The site on this bacterial DUF5615 domain-containing protein poses a problem of mixed chemistry. Leucines, histidines and a threonine on its helices lie beside a loop phenylalanine, with aspartates, arginines and a lysine close by. A binder has to cover nonpolar surface while accommodating charged groups that are costly to take out of water.

Target sequence: MNFFLDENFPKSAERYLVSKGHTVSDIRGSSNEGIDDLQIFRLAQEKKATFLTTDRDFFHTIPHLFPEHYGIVVIALRQPNRHAILSRLSWLVEHCKSQALFGKAYLLRESTYKVYPVD

Starting nanobody (VHH) sequence: QLQLVESGGGLVQPGGSLRLSCEASGFIGNILFEGWYRQAPGKQRELVAFITRKGSIEYADSVKGRFTISRDNAKNTVYLQMNSLRPEDTAIYYCAALQLIGDETYKYWGKGTPVTVSS

Predicted complex (target, then binder):
């Protein structure tokens, strides 16, 4: 799968995803660093990439505004830490195939998840 | 329940200006998105402009450079300044909002304010 990391997403997620054979893009260190969140999402769509973020608001806004997209994964933990975020990312990657993410938004909590739109 | 009331529509000549207002009342809280849609006769309702809780702003390509969205949080009011109006801008303009209640997103619509751009 092709993933695009939000600038706040743990950098170690890139190493994990690459180790599983995925392609990863990141805004950090590019000429686009510091642009607003909607512009970052649009860059991810241009790359046909699943967007990874920790911002809960994306789950509740973006899929309602932009129903066609290459997947949105929001890992918004109540007590966030890098290990817990990577653990939930690992679960998602092993649980979902790339076609299962097209047009789907996931909100991952520590032990639960939501999907929009619902089947 | 959240209520949205639009005002400021009317008849104006091409090249003219109007300022629409959308006042929110009722259960105000966790509004993630506020925006303007329009619907011309016989056409589908289309997004014109929006502003998110974090202040990100986007415009439809057809209105960029002519329309400006803004928000006054003290008045719970969102404005759409419409300049250089064209006959193609003739429509009923609707205010919309996305509100998060618990873990669910709800969409609210105003009743609309008509705008006619004609000689």
């Amino acid at each position: 799968m092709n993933f695009f990391l939000d600038e706040n997403f743990p950098k170690s997620a890139e190493r994990y995803l690459v180790s599983k054979g995925h392609t990863v893009s990141d805004i950090r260190g590019s000429s686009n660093e510091g642009i607003d969140d909607l512009q970052i999402f649009r860059l991810a769509q241009e790359k046909k990439a699943t967007f990874l973020t920790t911002d809960r608001d994306f789950f509740h806004t973006i899929p309602h505004l932009f129903p066609e997209h290459y997947g949105i994964v929001v890992i918004a933990l109540r007590q966030p830490n890098r290990h817990a975020i990577l653990s939930r990312l690992s679960w998602l990657v092993e649980h979902c195939k790339s076609q299962a993410l097209f047009g789907k938004a996931y909100l991952l909590r520590e032990s639960t998840y939501k999907v929009y739109p619902v089947d | 329940q959240l209520q949205l009331v639009e005002s400021g529509g009317g008849l104006v000549q091409p090249g003219g200006s109007l300022r629409l207002s959308c006042e929110a009342s009722g259960f105000i809280g966790n509004i993630l998105f506020e925006g303007w849609y329009r619907q011309a006769p016989g056409k589908q309702r289309e997004l014109v402009a929006f502003i998110t809780r974090k202040g990100s702003i986007e415009y439809a390509d057809s209105v960029k450079g002519r329309f400006t969205i803004s928000r006054d949080n003290a008045k719970n009011t969102v404005y759409l300044q419409m300049n250089s109006l064209r006959p193609e801008d003739t429509a009923i303009y609707y205010c919309a909002a996305l509100q998060l209640i618990g873990d669910e997103t709800y969409k609210y619509w105003g009743k609309g304010t008509p705008v006619t751009v004609s000689s």

All structures and changes in binding described here come from computation, and none from measurement. Residues are numbered sequentially along each chain, without an antibody numbering scheme. Each variant is made from, and compared with, the working design, meaning the best design so far.

## Variant 1: T105L

T105L, in CDR3, scores below the starting design. The threonine hydrogen-bonds to target H60 and rests against target H64. Leucine is larger and has no hydroxyl, so it may suit this polar spot poorly, but the variant cannot be placed reliably on the target and its contacts are unknown.

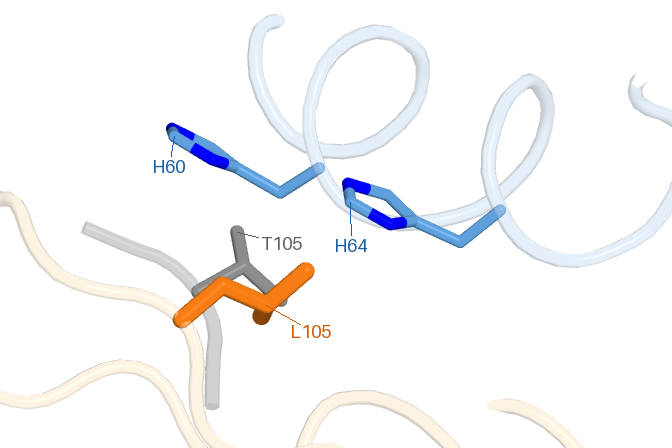
T105L beside target H60 and H64, with the old side chain in gray, the new one in orange and target residues in blue. Dashes in these pictures mark polar contacts in a single prediction; the description keeps to bonds found in a majority of the models.

## Variant 2: L100I

The CDR3 mutation L100I is predicted to be tolerated, with little change in binding. Isoleucine lies against target H60 just as leucine does, suggesting that either branching pattern serves. Elsewhere, binder L32 reaches target D57 and binder D103 pairs with target R109, without a net benefit. The working design keeps leucine.

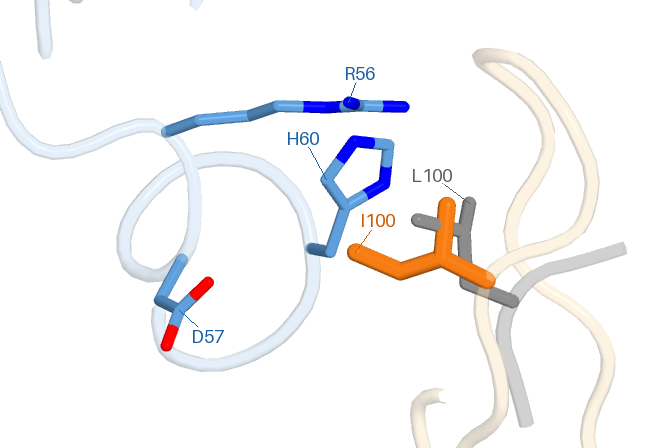
L100I with target R56, D57 and H60.

## Variant 3: K107M

Computed binding goes up with K107M, also in CDR3. Lysine has no persistent partner, whereas methionine settles against target H64, where a flexible, uncharged chain plausibly covers the ring well. Binder F33 also gains contact with that histidine, and binder S56 hydrogen-bonds to target D36, while binder T105 loses its interactions with target H60 and H64. K107M enters the working design.

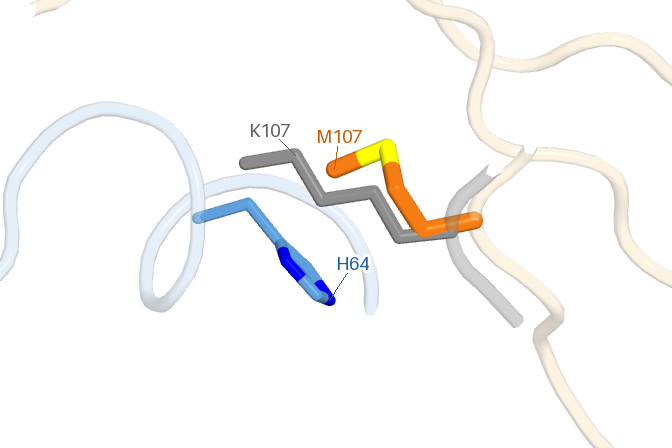
K107M shown with target H64.

## Variant 4: L32F

L32F, in CDR1, is expected to reduce affinity sharply. Leucine sits against target H60 and T61; phenylalanine keeps both and extends to target D57. Binder K54 gains a salt bridge to that aspartate, and binder S56 loses its hydrogen bond to target D36. These contacts do not readily explain so large a drop, though a rigid ring may crowd the site or shield the carboxylate from water. Leucine stays.

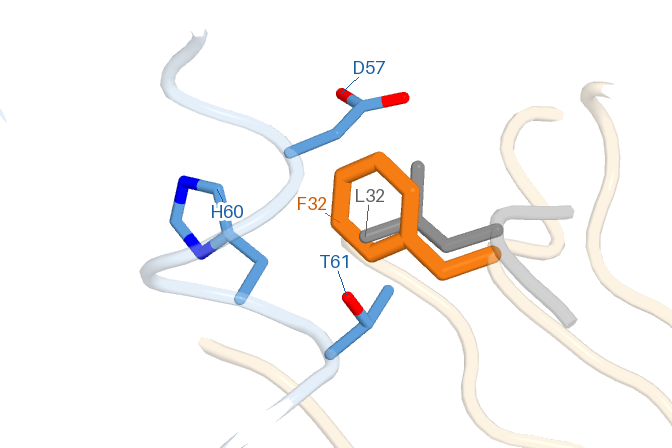
L32F among target D57, H60 and T61.

## Variant 5: L98T

In CDR3, L98T scores far below the working design. The leucine spans target T61 and H64, and the shorter, more polar threonine probably cannot fill the same space. Modelling yields no trustworthy arrangement of the new complex, so this inference rests on the old contacts alone. The mutation is dropped.

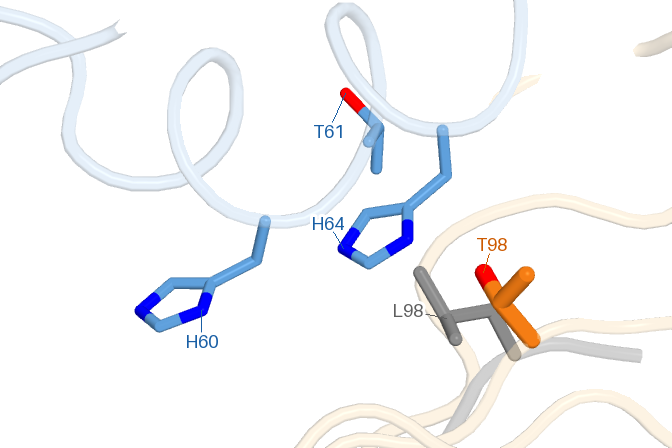
L98T with target H60, T61 and H64.

## Variant 6: E58D

Shortening a CDR2 side chain through E58D is predicted to be advantageous. Glutamate and aspartate both form a salt bridge with target R42, so the pairing itself does not account for the difference. With one methylene fewer, aspartate may fit more easily or give up less freedom on binding. The working design now carries E58D and K107M.

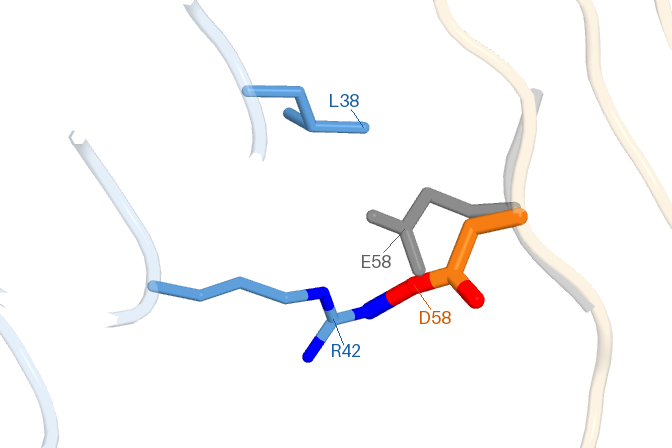
E58D alongside target L38 and R42.

## Variant 7: K54F

K54F, in CDR2, underperforms in silico. Lysine forms a salt bridge with target D55, while phenylalanine only grazes target D57. An aromatic ring offers these aspartates no complementary charge, which is the likely cost, and lysine is retained.

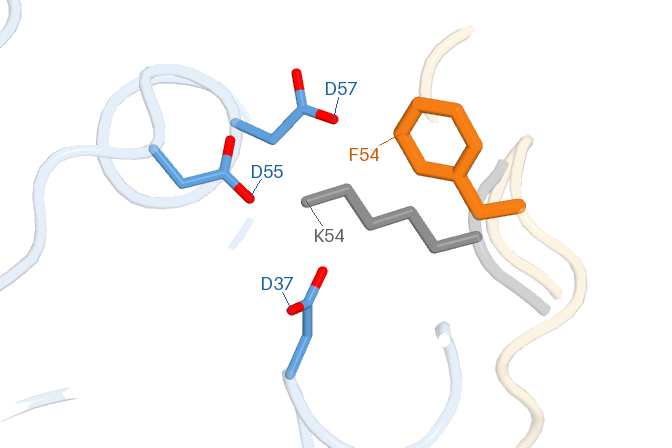
K54F and the target aspartates D37, D55 and D57.

## Variant 8: M107S

Computed binding goes down with M107S in CDR3. Serine makes no lasting contact where methionine meets target H64. Binder L32 and F33 also come away from target T61, and binder framework residue L47 from target L65. Since both charged lysine and small serine fare worse than methionine, this position appears to need reach together with nonpolar character. Methionine remains.

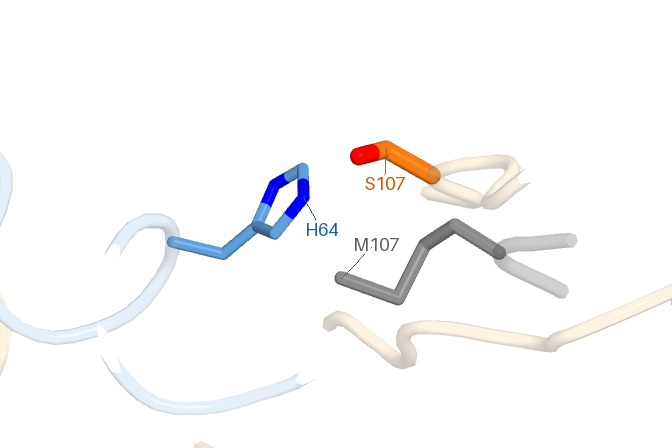
M107S shown with target H64.

## Variant 9: F33H

The CDR1 mutation F33H is predicted to be severely damaging. Phenylalanine covers target T61, H64 and L65 along a helix. Histidine keeps a flat ring but introduces polar nitrogens, which may be unfavorable beside the target leucine. No dependable bound structure emerges to check that idea, and the variant is set aside.

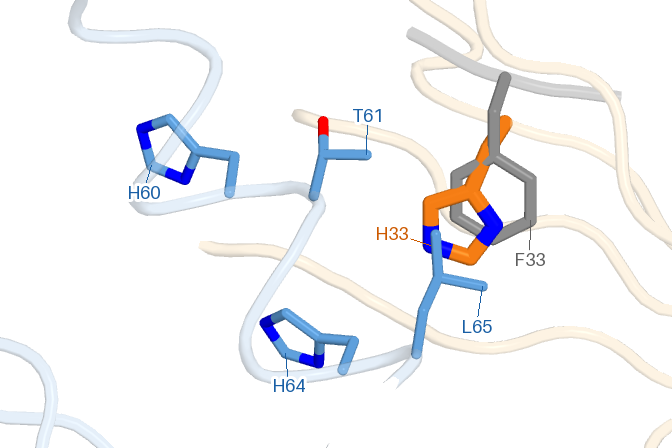
F33H with target H60, T61, H64 and L65.

## Variant 10: F33N

At the same position, F33N scores below the working design. Asparagine keeps the contact with target L65 but gives up target T61 and H64. The surroundings shift too: among other changes, target L65 trades binder L47 for binder L98, and binder T105 leaves target H60. Polarity again seems a poor match, although the contacts do not say why histidine fares worse. Phenylalanine stays.

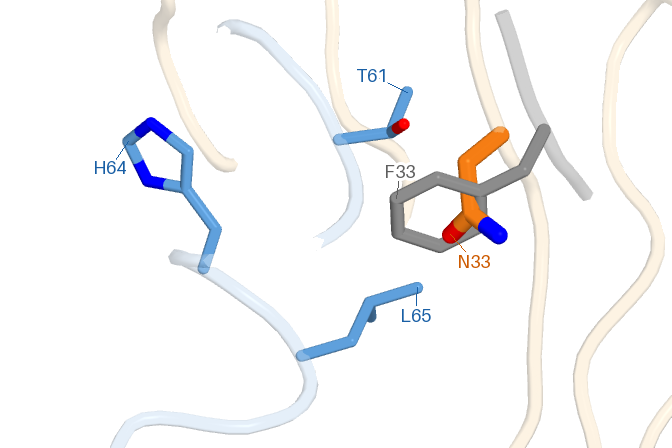
F33N beside target T61, H64 and L65.

## Variant 11: L98K

L98K, in CDR3, is expected to reduce affinity greatly. In place of leucine's packing against target T61 and H64, lysine hydrogen-bonds to the backbone of target H60. Binder M107 also loses target H64, and binder L47 loses target L65. Taken with L98T, this suggests that nonpolar bulk matters here and that a hydrogen bond is poor compensation. The working design is unchanged.

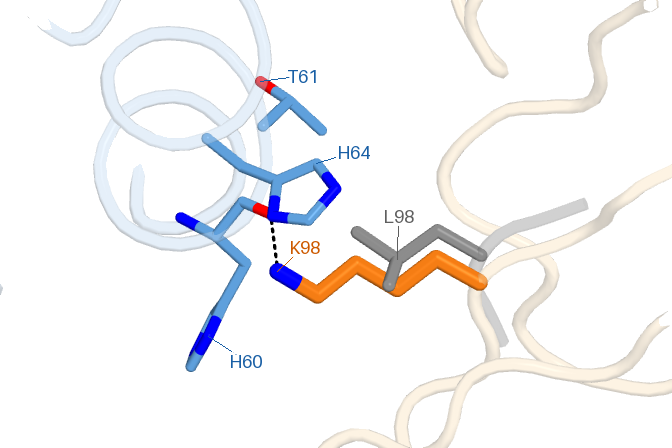
L98K among target H60, T61 and H64.

## Variant 12: R53H

R53H, in CDR2, scores about level with the working design. Arginine's salt bridge to target D57 gives way to glancing contact with target D57 and T61, and binder L32 and F33 lose that threonine. However, binder K54 takes over the aspartate, and binder D103 and E104 engage target K114. These gains may offset the losses. Arginine is kept.

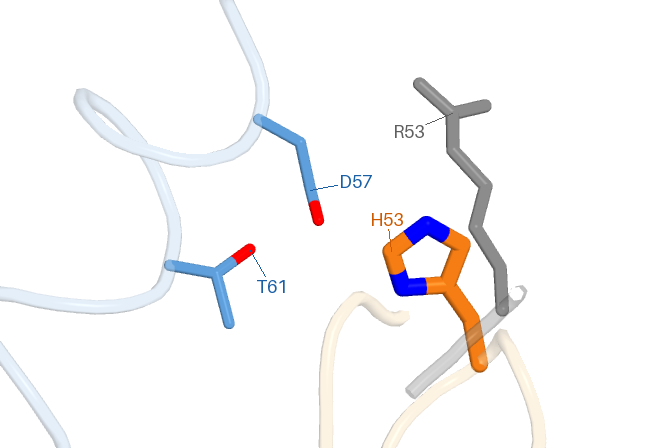
R53H with target D57 and T61.

## Variant 13: F50E

Computed binding falls with F50E in CDR2. Phenylalanine lies on a hydrophobic patch formed by target L38, L65 and F66, of which glutamate reaches only the leucines. Binder T52 gains contact with target L38, and binder I57 makes backbone hydrogen bonds to target D36 and Q39. These additions apparently cannot pay for placing a charge against nonpolar surface, and the mutation is not kept.

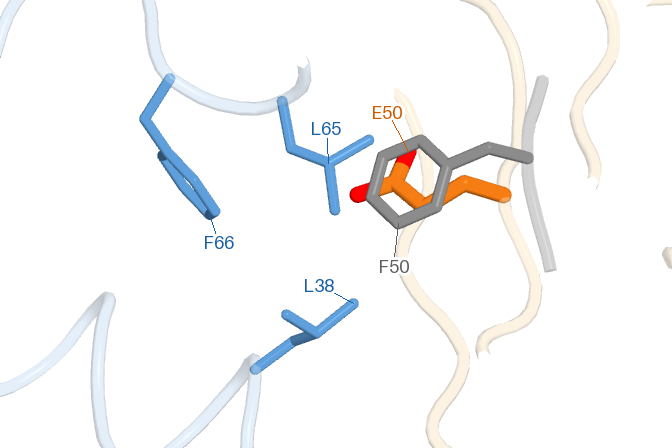
F50E beside target L38, L65 and F66.

## Variant 14: F33L

F33L, in CDR1, leaves computed binding about where it was. Of phenylalanine's partners, leucine retains only target L65; binder L47 also loses that residue, and binder F50 loses target F66. Asparagine keeps the same direct contact yet scores lower, so hydrophobicity seems to matter more here than aromaticity. With no predicted gain, phenylalanine remains.

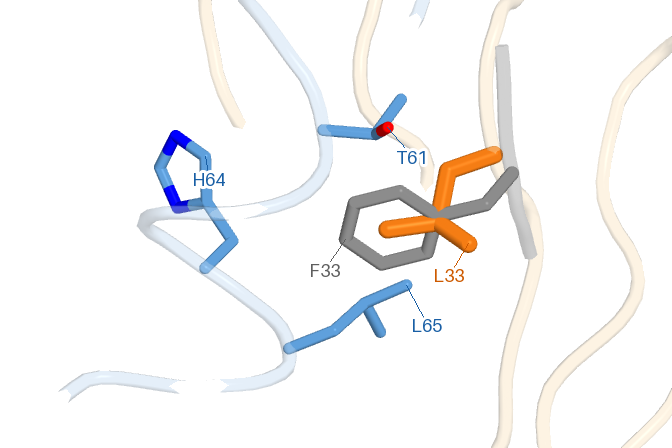
F33L with target T61, H64 and L65.

## Variant 15: D58A

Removing a CDR2 carboxylate with D58A is predicted to be tolerated. The salt bridge to target R42 disappears, and alanine only brushes the arginine. The ion pair therefore seems to contribute little overall, and the benefit of E58D may come from shedding the longer side chain. Aspartate stays in the working design.

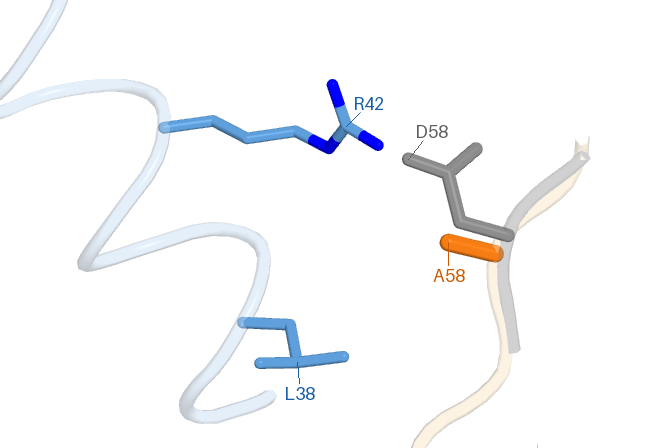
D58A alongside target L38 and R42.

## Variant 16: D103Q

D103Q, in CDR3, is expected to enhance affinity. Aspartate forms a salt bridge with target R56, whereas glutamine makes only light contact with target H60 and K114, so the contacts do not explain the gain. One possibility is that a neutral amide costs less to withdraw from water. D103Q joins E58D and K107M in the working design.

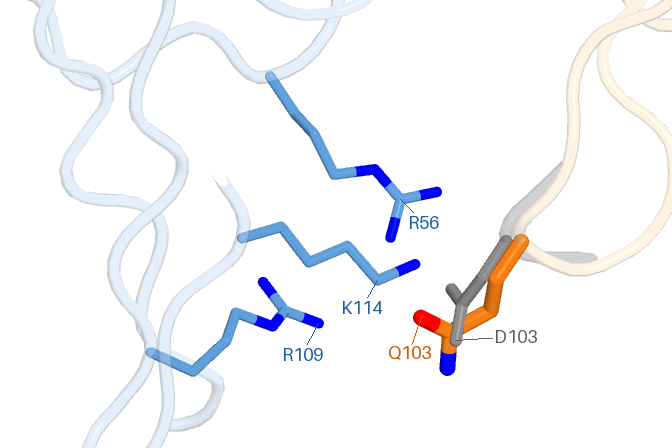
D103Q with target R56, R109 and K114.

## Variant 17: L100T

The CDR3 mutation L100T underperforms in silico. Leucine leans on target H60, but threonine finds no stable partner, and new hydrogen bonds from binder S56 to target D36 and binder T105 to target H60 do not make up the difference. As isoleucine is tolerated, the likely problem is reduced size or added polarity. Leucine is retained.

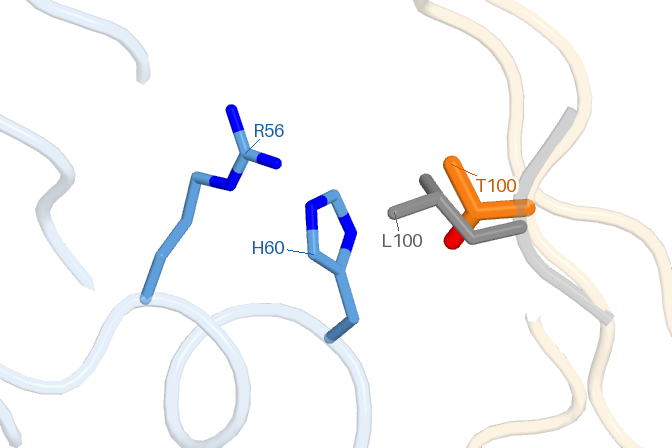
L100T beside target R56 and H60.

## Variant 18: T105D

T105D, in CDR3, scores above the working design. In this background threonine simply rests against target H60; aspartate preserves that contact and adds a hydrogen bond to it. A carboxylate is a good acceptor for a histidine NH, and a preference for a polar partner would also fit the result for T105L. T105D is carried forward.

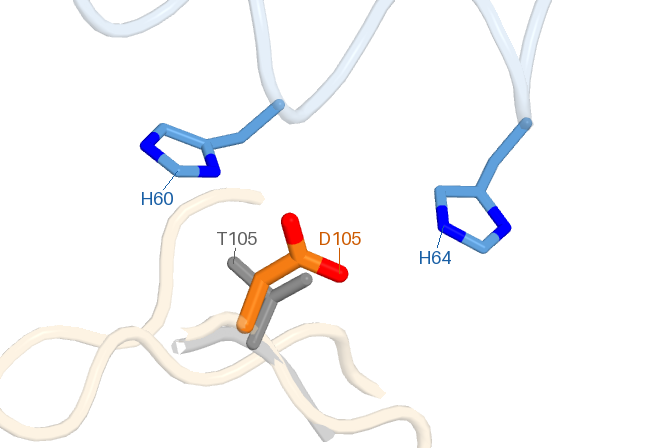
T105D with target H60 and H64.

## Variant 19: F50I

F50I, in CDR2, makes little difference to computed binding. Isoleucine holds target L38 and L65 but misses target F66. Binder S56, I57 and D58 gain hydrogen bonds to target D37, D36 and Q39 respectively, while binder E104 loses its salt bridge to target K114. Glutamate touches the same leucines and is predicted to be damaging, which points to nonpolar character as the main requirement. Phenylalanine is kept.

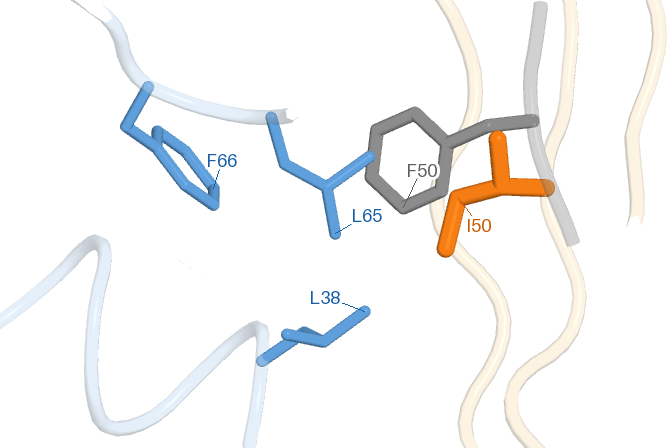
F50I among target L38, L65 and F66.

## The resulting design

The best design overall combines E58D, D103Q, T105D and K107M. It scores far above the starting design, and its interface is modelled with confidence.

Final sequence: QLQLVESGGGLVQPGGSLRLSCEASGFIGNILFEGWYRQAPGKQRELVAFITRKGSIDYADSVKGRFTISRDNAKNTVYLQMNSLRPEDTAIYYCAALQLIGQEDYMYWGKGTPVTVSS

In this model, binder Q103 hydrogen-bonds to target R56 and makes a backbone hydrogen bond to target K114, which also pairs with binder E104. Binder K54 forms salt bridges with target D37 and D55.

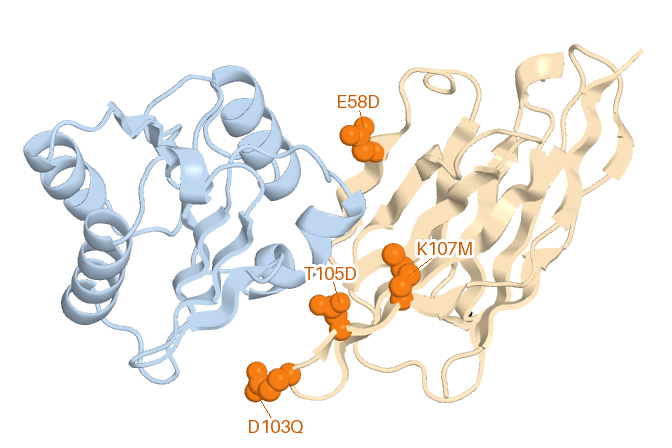
The final complex, with the target in pale blue, the binder in pale orange and side chains that differ from the start as orange spheres.

## What this target wants from a binder

The predictions favor nonpolar cover over target H60, T61, H64 and L65, extending to target L38 and F66. On the binder, that means leucine at 32 and 98, phenylalanine or leucine at 33, phenylalanine or isoleucine at 50, leucine or isoleucine at 100, and methionine at 107. Around this core, they favor lysine at binder position 54 facing the target aspartates, aspartate at 105 as a partner for target H60, glutamine over aspartate at 103, and a short side chain at 58. Salt bridges are unequal in value: those from binder positions 53, 58 and 103 can each be given up without a predicted penalty.

The binder changes most worth avoiding are threonine or lysine at 98, histidine at 33 and the bulkier phenylalanine at 32, which bring the largest computed losses. The predictions also disfavor asparagine at 33, a carboxylate at 50, small polar residues at 100 and 107, and large hydrophobic ones at 54 and 105.